# Binder design against a Solanum transcription cofactor

The target was a transcription cofactor from Solanum, and the sequence shown may be one domain of it. The binder was a minibinder of 66 residues.

Target sequence: MEMNIDNNTPAPVHSTVQTENENGVDWQEELYQKIKSMKEMYLSDVNNLYEKIASEVQHSLPNDRIEKLKMLKMTLERIMLFLRLNKHDINLVQKEKLPSVEKHISFFLSGKNLHKPTSSPMQG

Starting binder sequence: SPELTHEDHVRIVAGFTSIVKEEYGEDNPEVDRIAREARRELRRARGDPREAERVSDRFLDRLQSA

Predicted complex (target, then binder):
Amino acid sequence: MEMNIDNNTPAPVHSTVQTENENGVDWQEELYQKIKSMKEMYLSDVNNLYEKIASEVQHSLPNDRIEKLKMLKMTLERIMLFLRLNKHDINLVQKEKLPSVEKHISFFLSGKNLHKPTSSPMQG
Amino acid sequence: SPELTHEDHVRIVAGFTSIVKEEYGEDNPEVDRIAREARRELRRARGDPREAERVSDRFLDRLQSA
């Protein structure tokens, strides 16, 4: 108790987020590393599915099925944009999106990661 | 579609389930039941992209009606 953090947590000189005190690791960097890991693991498969769906949408006559495929296409685009975020684009809004993006990826790629518990609904 | 495989249809069913949950609510037993049924039908359609497409198309139609 008494030792605690007299040590000046360095308010980082040029960090716009200094949510942590002295550990030298900021939440923005931690989130960026998580996103980068997700990108390495999933982006190729997400993009592959996106390209196939986009091709079908482009080369098919409009109908009810194609409209639903457009919704899938848009969602995959949003996921890919999230996975490609740079550290400096990461803010609290993006931090709040991470669970939803993880959930979508878990659903979209469930054929490869069957039975993986999703963490998104862990608190409902 | 000439490029959509059975696995792609599994992913379409699963992905659209997450879209519906985002738009209409996360906890809907009917959505969950319809999605589980479609996944089961897709497992039976392995190696048959035409049947997998019929399953995914029926799934998309059912979720719109639910």

Everything below was computed, both the structures and the effects on binding; nothing was measured in a laboratory.

## The site

The binder sat on a helical surface of the target with two characters. Its middle was mostly greasy: Leu49, Ile53, Leu69, Met71, Leu72, Phe107, Phe108 and Leu109. Around this lay charged and polar residues, including Asp45, Lys52, Glu56, Arg65, Lys68, Lys103 and His104.

The starting design, which served as the first baseline, used its first helix for most of the contact. Binder Ile12, Phe16 and Ile19 covered target Leu72, with Phe16 and Ile19 also reaching Met71. Binder Arg11 paired with target Asp45, Asp8 with Lys52, and Glu22 hydrogen-bonded to His104. From the third helix, binder Glu53 paired with target Arg65 but also lay near Glu56, a like charge. Binder Leu4, in the loop before the first helix, packed against Lys52.

## 1. Trial 1: Glu3→Ala, Ile19→Phe, Asp61→Glu, Gln64→Arg

By the model's reckoning, the variant with Glu3→Ala, Ile19→Phe, Asp61→Glu and Gln64→Arg was a much weaker binder than the baseline, which stayed in place. Ile19, on the first helix, had packed against target Met71, Leu72 and Thr75. Glu3 and Asp61 had made no steady contact, and Gln64 had only grazed Lys68. The variant's modelled placement was too uncertain to give new contacts. Phenylalanine is bulkier than isoleucine and may have fitted poorly at position 19, but with four mutations together the loss could not be assigned.

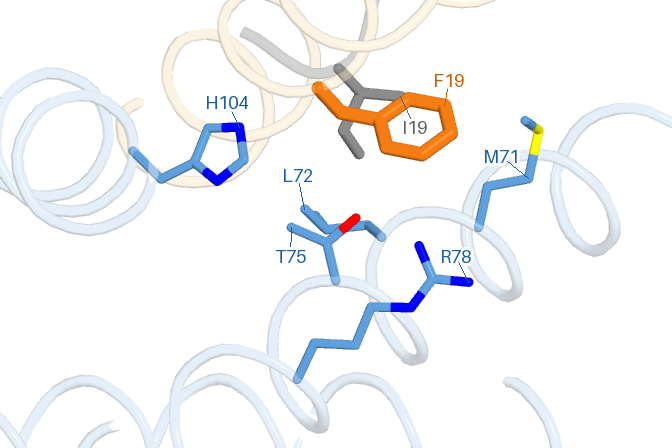
Close-up of Ile19→Phe, with the old side chain in gray, the new one in orange and target residues Met71, Leu72, Thr75, Arg78 and His104 in blue. Dashes in these pictures mark polar contacts in a single prediction; the text follows the consensus of the predictions, so the two can differ.

## 2. Trial 2: Ile19→Leu

With Ile19→Leu as the only mutation, the variant's predicted grip on the target was looser than before, and the baseline was kept. Leu19 still packed against target Met71, Leu72 and Thr75, just as Ile19 had. The differences lay nearby on the same helix, where binder Thr17 lost its packing on Phe107 and Ser18 lost its packing on His104. Leucine and isoleucine are equally greasy but differently shaped, so the likely problem was fit rather than polarity.

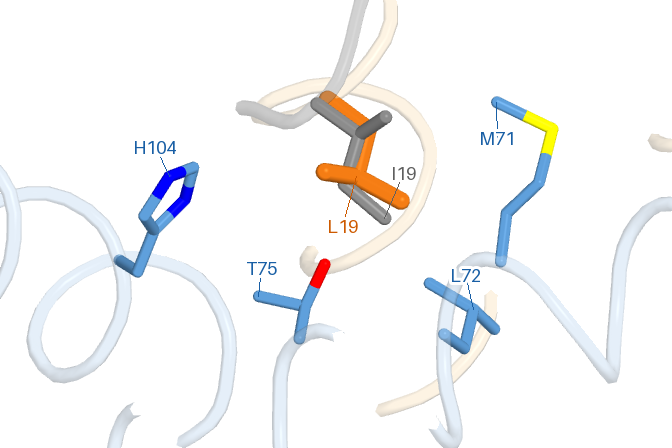
Close-up of Ile19→Leu, with target residues Met71, Leu72, Thr75 and His104.

## 3. Trial 3: Ser1→Pro

Making the Ser1→Pro mutation in this binder lowered its predicted binding, so the baseline did not change. Ser1, at the very start of the chain, had only brushed target Glu56, and Pro1 made no steady contact at all. Elsewhere, binder Ile12 gained packing on target Ile53, which would ordinarily seem helpful. The contacts therefore did not account for the result: the one lost was slight, and the one gained was greasy.

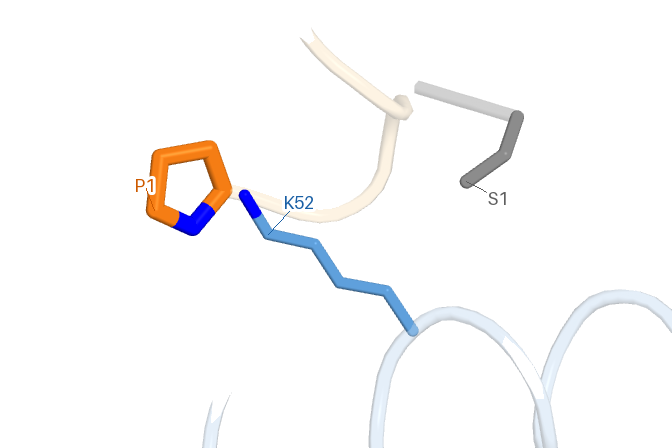
Close-up of Ser1→Pro, with the old binder laid onto the new pose and target residue Lys52 drawn.

## 4. Trial 4: Glu22→Ala

By the model's reckoning, the Glu22→Ala variant was a far weaker binder than the baseline, which was retained. Glu22, on the first helix, had hydrogen-bonded to target His104 and packed against it. Ala22 has neither the length nor the polar group to do this, and it touched His104 only lightly. Binder Arg11 also lost its packing on target Leu49. This was a single mutation, so the loss could be traced to position 22, and the missing polar contact with His104 was the probable main cause.

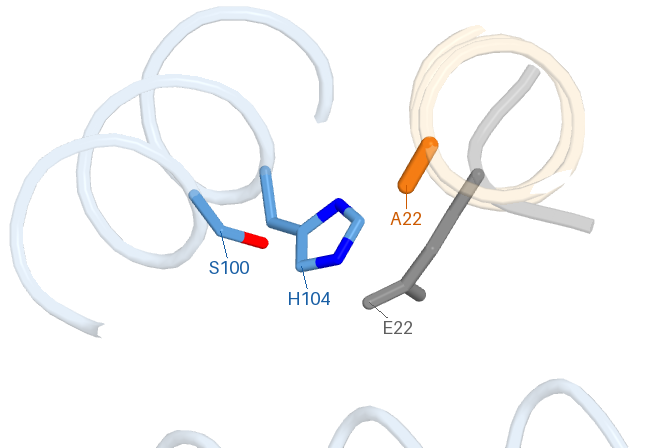
Close-up of Glu22→Ala, with target residues Ser100 and His104.

## 5. Trial 5: Leu4→Met, Gly15→Glu, Phe16→Tyr, Glu53→Asp

With Leu4→Met, Gly15→Glu, Phe16→Tyr and Glu53→Asp made together, the variant's predicted grip on the target was much looser than before, and the baseline stood. In the baseline, Gly15 lay lightly against target Leu72, Phe107 and Phe108, while Phe16 packed on Lys68, Met71 and Leu72. Leu4 covered Lys52, and Glu53 paired with Arg65. No dependable pose emerged for the variant. A charged glutamate at position 15 would have faced a greasy patch, a plausible source of trouble, though the other three mutations could also have contributed.

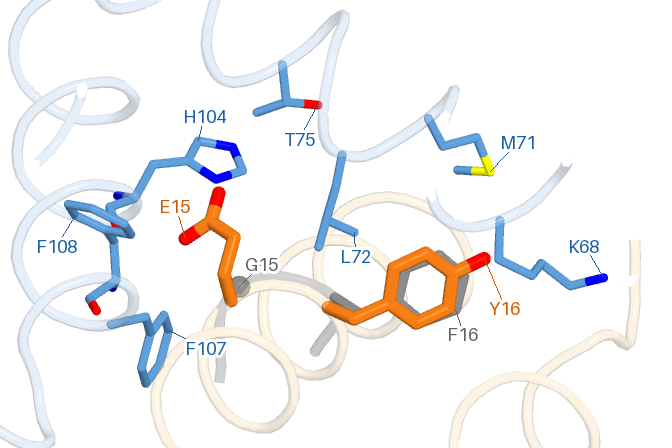
Close-up of Gly15→Glu and Phe16→Tyr, with target residues Lys68, Met71, Leu72, Thr75, His104, Phe107 and Phe108.

## 6. Trial 6: Leu4→Ala, Lys21→Arg, Glu53→Asp, Asp57→Phe

Making Leu4→Ala, Lys21→Arg, Glu53→Asp and Asp57→Phe in this binder sharply lowered its predicted binding, and the baseline was unchanged. Two of these positions, Glu53 and Asp57 on the third helix, had met target Arg65, the first through a salt bridge and the second through packing. Leu4 had packed on Lys52, and Lys21 on Phe107. The new pose was again unreliable, so no replacement contacts could be read. Phenylalanine at position 57 removed a negative charge beside a positive arginine, which may have hurt, but the four effects could not be separated.

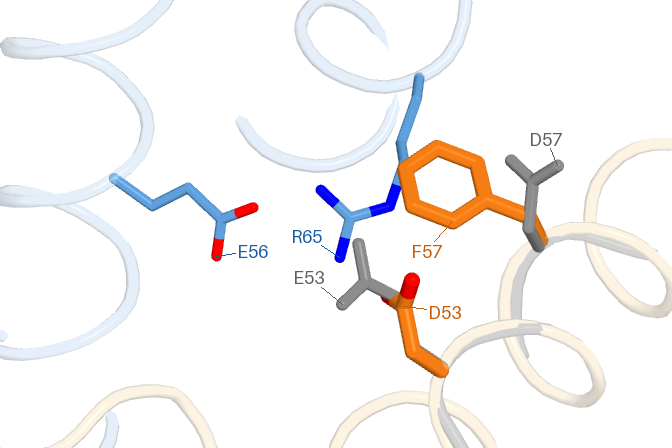
Close-up of Asp57→Phe and Glu53→Asp, with the variant laid onto the earlier design's pose and target residues Glu56 and Arg65 drawn.

## 7. Trial 7: Glu3→Asp, Lys21→Glu, Glu23→Asn, Leu60→Ala

By the model's reckoning, the variant carrying Glu3→Asp, Lys21→Glu, Glu23→Asn and Leu60→Ala was about as good a binder as the baseline, and it was not carried forward. Glu21 kept the packing on target Phe107 and added a salt bridge with Lys103. Ala60, on the third helix, still packed on Lys68 but lost the hydrogen bond its backbone had made there. Asp3 stayed free of steady contact, and Asn23 gave up a light touch on Met71. Binder Arg11 also lost its salt bridge with Asp45. The new charge pair at Lys103 may have been offset by these losses.

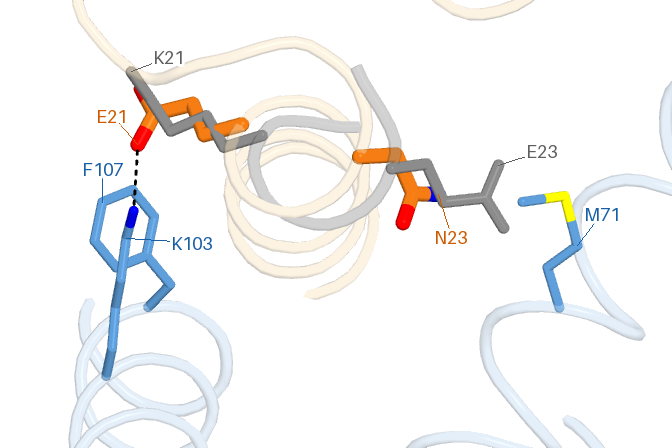
Close-up of Lys21→Glu and Glu23→Asn, with target residues Met71, Lys103 and Phe107.

## 8. Trial 8: Arg11→Trp

With Arg11→Trp as the sole mutation, the variant's predicted grip on the target was looser than before, and the baseline remained. Arg11, on the first helix, had packed on target Asp45, Leu49, Phe108 and Leu109 and formed a salt bridge with Asp45, despite lying near the like-charged Lys112. Trp11 kept the packing on Asp45, Leu49 and Phe108, but it carries no charge to pair with Asp45. Gains elsewhere, including a salt bridge from binder Glu22 to target Arg78, did not make up the difference. The lost charge pair was the likeliest reason.

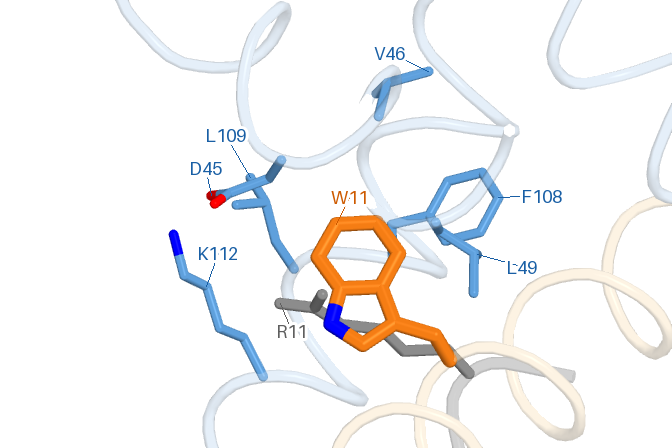
Close-up of Arg11→Trp, with target residues Asp45, Val46, Leu49, Phe108, Leu109 and Lys112.

## 9. Trial 9: Val10→Glu, Lys21→Arg, Glu23→Tyr, Gln64→Arg

Making Val10→Glu, Lys21→Arg, Glu23→Tyr and Gln64→Arg in this binder strongly reduced its predicted binding, so the baseline was kept. Val10 had packed on target Gly111 and Lys21 on Phe107, while Glu23 and Gln64 had only light contacts, with Met71 and Lys68. None of the four could be placed with confidence afterwards. Arg64 would have brought a positive charge towards the positive Lys68, a possible penalty, but nothing here isolated it.

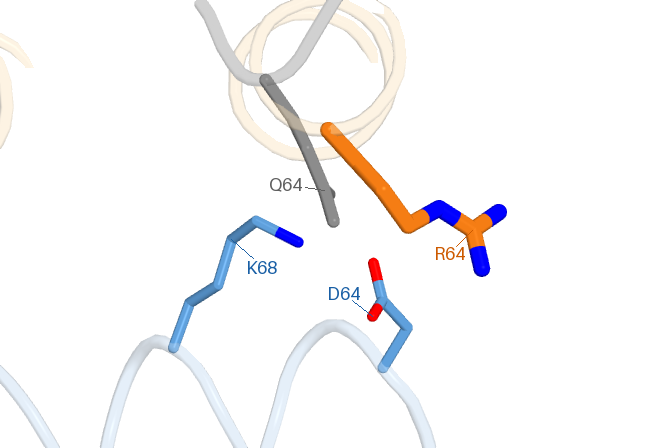
Close-up of Gln64→Arg, with target residues Asp64 and Lys68.

## 10. Trial 10: Glu3→Leu, Phe16→Glu, Lys21→Arg, Glu53→Phe

By the model's reckoning, the variant with Glu3→Leu, Phe16→Glu, Lys21→Arg and Glu53→Phe was a weaker binder than the baseline, which held its place. Phe16 had packed on target Lys68, Met71 and Leu72; Glu16 only skimmed Leu72 and Phe108. Phe53 packed on Arg65 but could not form Glu53's salt bridge, Arg21 lost steady contact, and Leu3 made faint contact with Lys52 and Ser55. The whole binder shifted, and Ile19 moved from Met71 towards His104 and Phe108. Putting a charge where a greasy ring had covered greasy residues probably contributed, though it was one mutation of four.

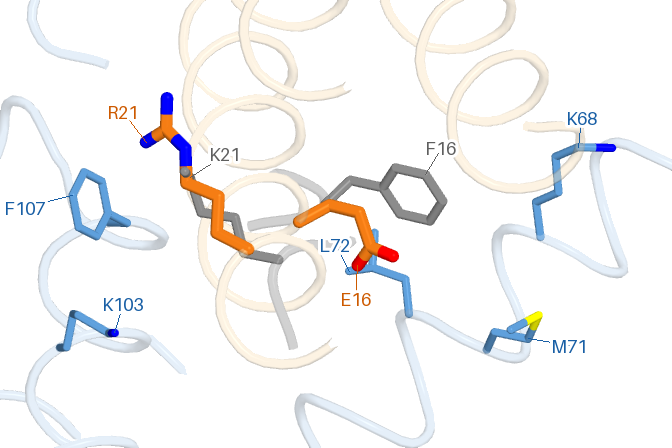
Close-up of Phe16→Glu and Lys21→Arg, with target residues Lys68, Met71, Leu72, Lys103 and Phe107.

## 11. Trial 11: Glu3→Ser, His6→Pro, Val20→Ala, Ser65→Ala

With Glu3→Ser, His6→Pro, Val20→Ala and Ser65→Ala in place, the variant's predicted grip on the target was far looser than before, and the baseline was not replaced. None of the four original residues had made steady contact with the target. Ser3 gained a hydrogen bond to Glu56, while the other three new residues stayed clear of the surface. Binder Arg11 lost its salt bridge with Asp45, and Glu22 lost its packing on His104. Those losses fitted the direction of the result, but the contacts did not show which mutation caused them.

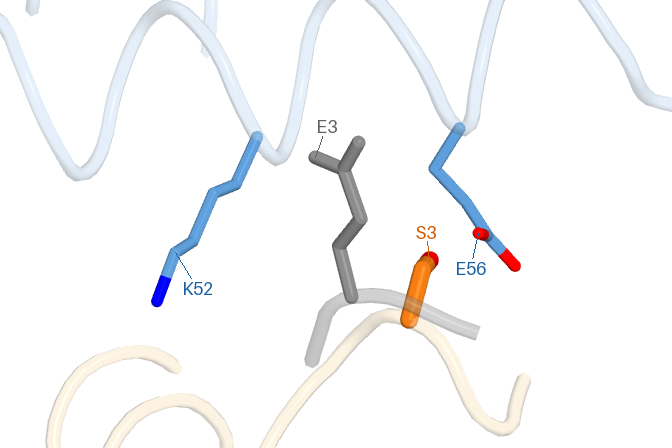
Close-up of Glu3→Ser, with target residues Lys52 and Glu56.

## 12. Trial 12: Asp57→Lys

Making Asp57→Lys in this binder left its predicted binding about where it was, and the baseline was retained. Asp57, on the third helix, had packed on target Arg65. Lys57 packed there too, although it placed a second positive charge beside the arginine. The preserved packing may have balanced that repulsion.

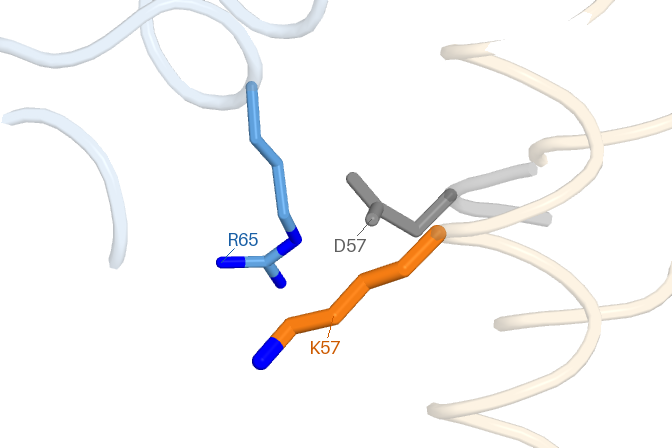
Close-up of Asp57→Lys, with target residue Arg65.

## 13. Trial 13: Glu3→Trp, Asp8→Gln, Arg11→Tyr, Glu22→His

By the model's reckoning, the variant with Glu3→Trp, Asp8→Gln, Arg11→Tyr and Glu22→His was a much weaker binder than the baseline, which stayed as it was. Three of the mutations removed charged residues that had been in use: Asp8 had paired with target Lys52, Arg11 with Asp45, and Glu22 had hydrogen-bonded to His104. No trustworthy pose was found for the variant. Losing several charged partners at once was a reasonable explanation, but their shares could not be told apart.

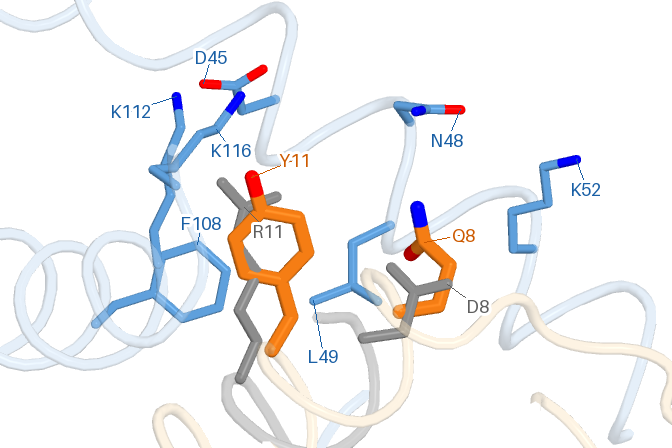
Close-up of Arg11→Tyr and Asp8→Gln, with target residues Asp45, Asn48, Leu49, Lys52, Phe108, Lys112 and Lys116.

## 14. Trial 14: Glu53→Arg

With Glu53→Arg as the only mutation, the variant's predicted grip on the target was tighter than before, and it became the new baseline. Glu53, on the third helix, had paired with target Arg65 while lying close to the like-charged Glu56. Arg53 reversed the arrangement, forming a salt bridge with Glu56 while sitting near Arg65. Binder Leu60 also gained packing on target Leu69, and Arg11 no longer lay close to Lys112. One clash of charge was swapped for another at position 53, so the benefit may have come partly from these changes nearby.

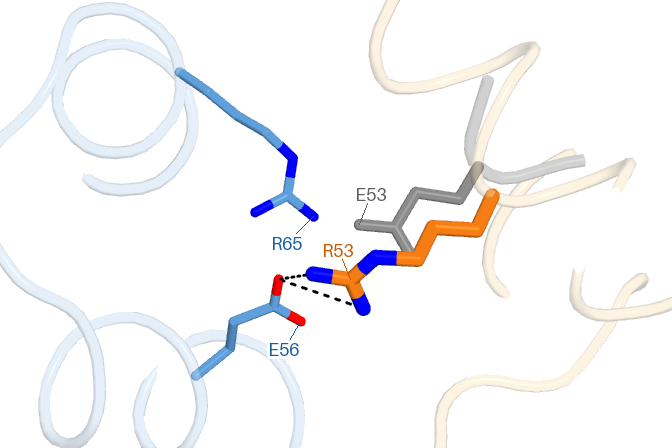
Close-up of Glu53→Arg, with target residues Glu56 and Arg65.

## 15. Trial 15: Pro2→Ala, Gly15→Tyr, Glu22→Ile, Asp57→His

Making Pro2→Ala, Gly15→Tyr, Glu22→Ile and Asp57→His in the new baseline lowered its predicted binding, so that baseline was kept. Tyr15 packed on target Leu72, Phe107 and Phe108 and hydrogen-bonded to His104, far more than Gly15 had done. Ile22, however, gave up Glu22's hydrogen bonds to Ser100 and His104 in exchange for packing on Phe107. His57 lost Asp57's salt bridge with Arg65 but gained a hydrogen bond to Glu56, and Ala2 made only light contact. The lost polar contacts may have outweighed the added packing, though the mutations were not tested apart.

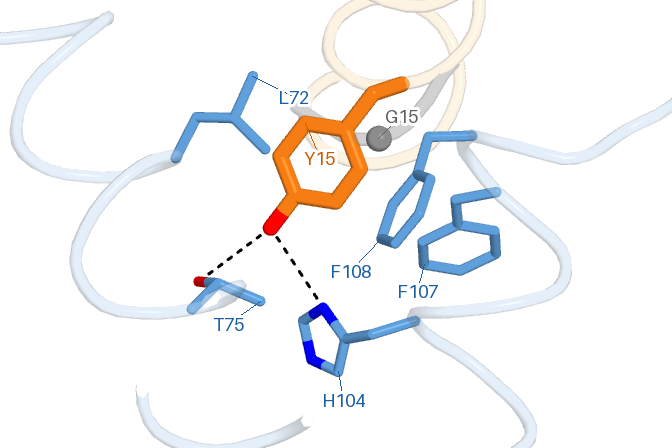
Close-up of Gly15→Tyr, with target residues Leu72, Thr75, His104, Phe107 and Phe108.

## 16. Trial 16: Pro2→Leu, Ile12→Leu, Ala14→Gly, Leu60→Met

By the model's reckoning, the variant with Pro2→Leu, Ile12→Leu, Ala14→Gly and Leu60→Met was a stronger binder than the baseline, and it took over that role. Leu2 packed on target Lys52 and Ser55, where Pro2 had only grazed Ser55. Leu12 kept Ile53 and exchanged Leu72 for Leu49. Gly14 weakened the contact with Phe107, and Met60 kept its packing on Lys68 but lost the backbone hydrogen bond and the packing on Leu69. Binder Glu22 added a salt bridge with target Arg78. The fuller greasy contact from Leu2 may have helped, but credit could not be divided among the four.

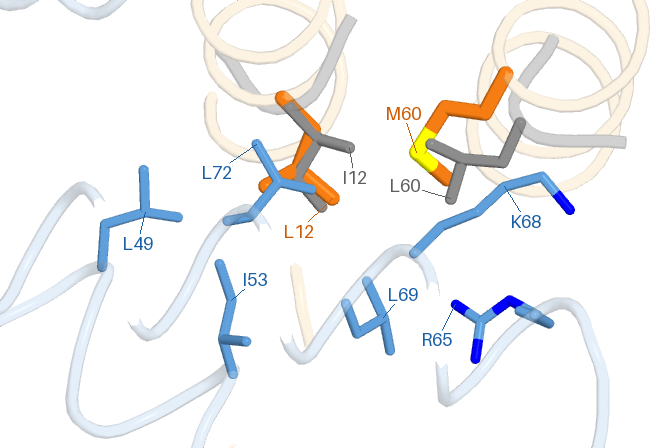
Close-up of Leu60→Met and Ile12→Leu, with target residues Leu49, Ile53, Arg65, Lys68, Leu69 and Leu72.

## 17. Trial 17: Glu3→Lys

With Glu3→Lys as the single mutation, the variant's predicted grip on the target was no tighter or looser than before, and the baseline stayed. Glu3, in the opening loop, had lightly touched target Lys52, and Lys3 did much the same. With so little contact on either side of the change, the charge reversal probably had little to act on.

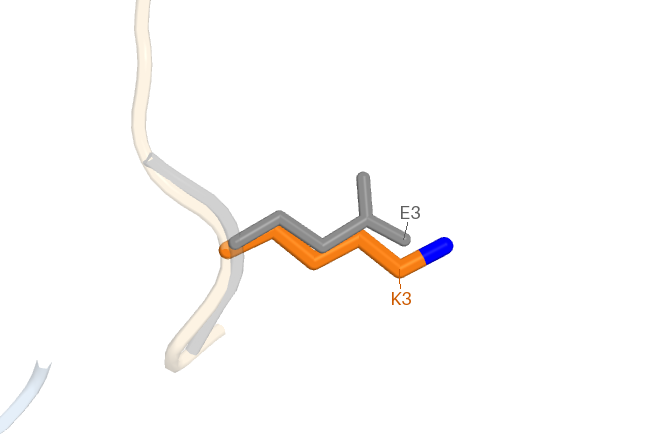
Close-up of Glu3→Lys, with no target residue close enough to be drawn.

## The final design

The overall best was the variant from trial 16, which carried Pro2→Leu, Ile12→Leu, Ala14→Gly, Glu53→Arg and Leu60→Met relative to the start. It was predicted to bind far better than the starting design, and its modelled interface was a confident one.

Final binder sequence: SLELTHEDHVRLVGGFTSIVKEEYGEDNPEVDRIAREARRELRRARGDPREARRVSDRFMDRLQSA

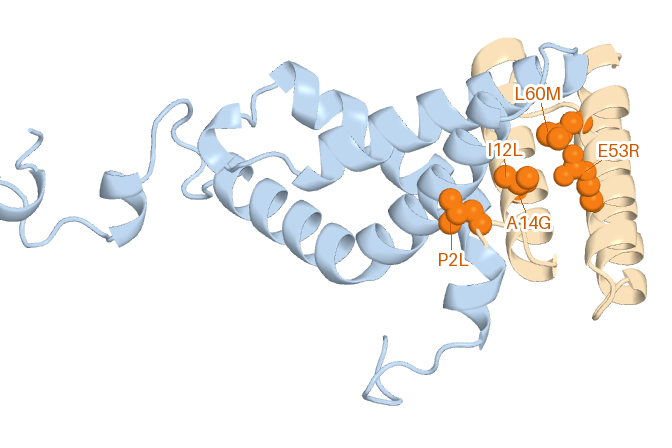
The whole final complex, with the target in pale blue, the binder in pale orange and the side chains that differ from the start as orange spheres.

## What this target wants from a binder

The predictions favor a first helix that is greasy in the middle and charged at chosen points. Position 19 faces target Met71, Leu72 and Thr75 and did best with isoleucine; even leucine was predicted to be worse. Position 16 covers Lys68, Met71 and Leu72, and the phenylalanine there is worth keeping, although its replacements were tried only alongside other mutations. Position 12 suits a greasy side chain facing Ile53, with leucine part of the best design.

Charge matters most clearly at two positions on that helix. Glutamate at 22 serves His104, and removing it alone was predicted to be very costly. Arginine at 11 pairs with Asp45, and tryptophan could not replace it. Aspartate at 8 pairs with Lys52 and looks worth keeping, on thinner evidence.

On the third helix, arginine at 53 opposite Glu56 is the best-supported single improvement. Position 57, beside Arg65, accepted lysine in place of aspartate, so its charge seems less critical. In the opening loop, leucine at 2 is promising but was never isolated, while position 3 tolerated a charge reversal.

The predictions advise against trimming Glu22, reshaping Ile19 or giving up the charge of Arg11. They also urge caution with Ser1→Pro, which was predicted to weaken binding for reasons the contacts did not reveal.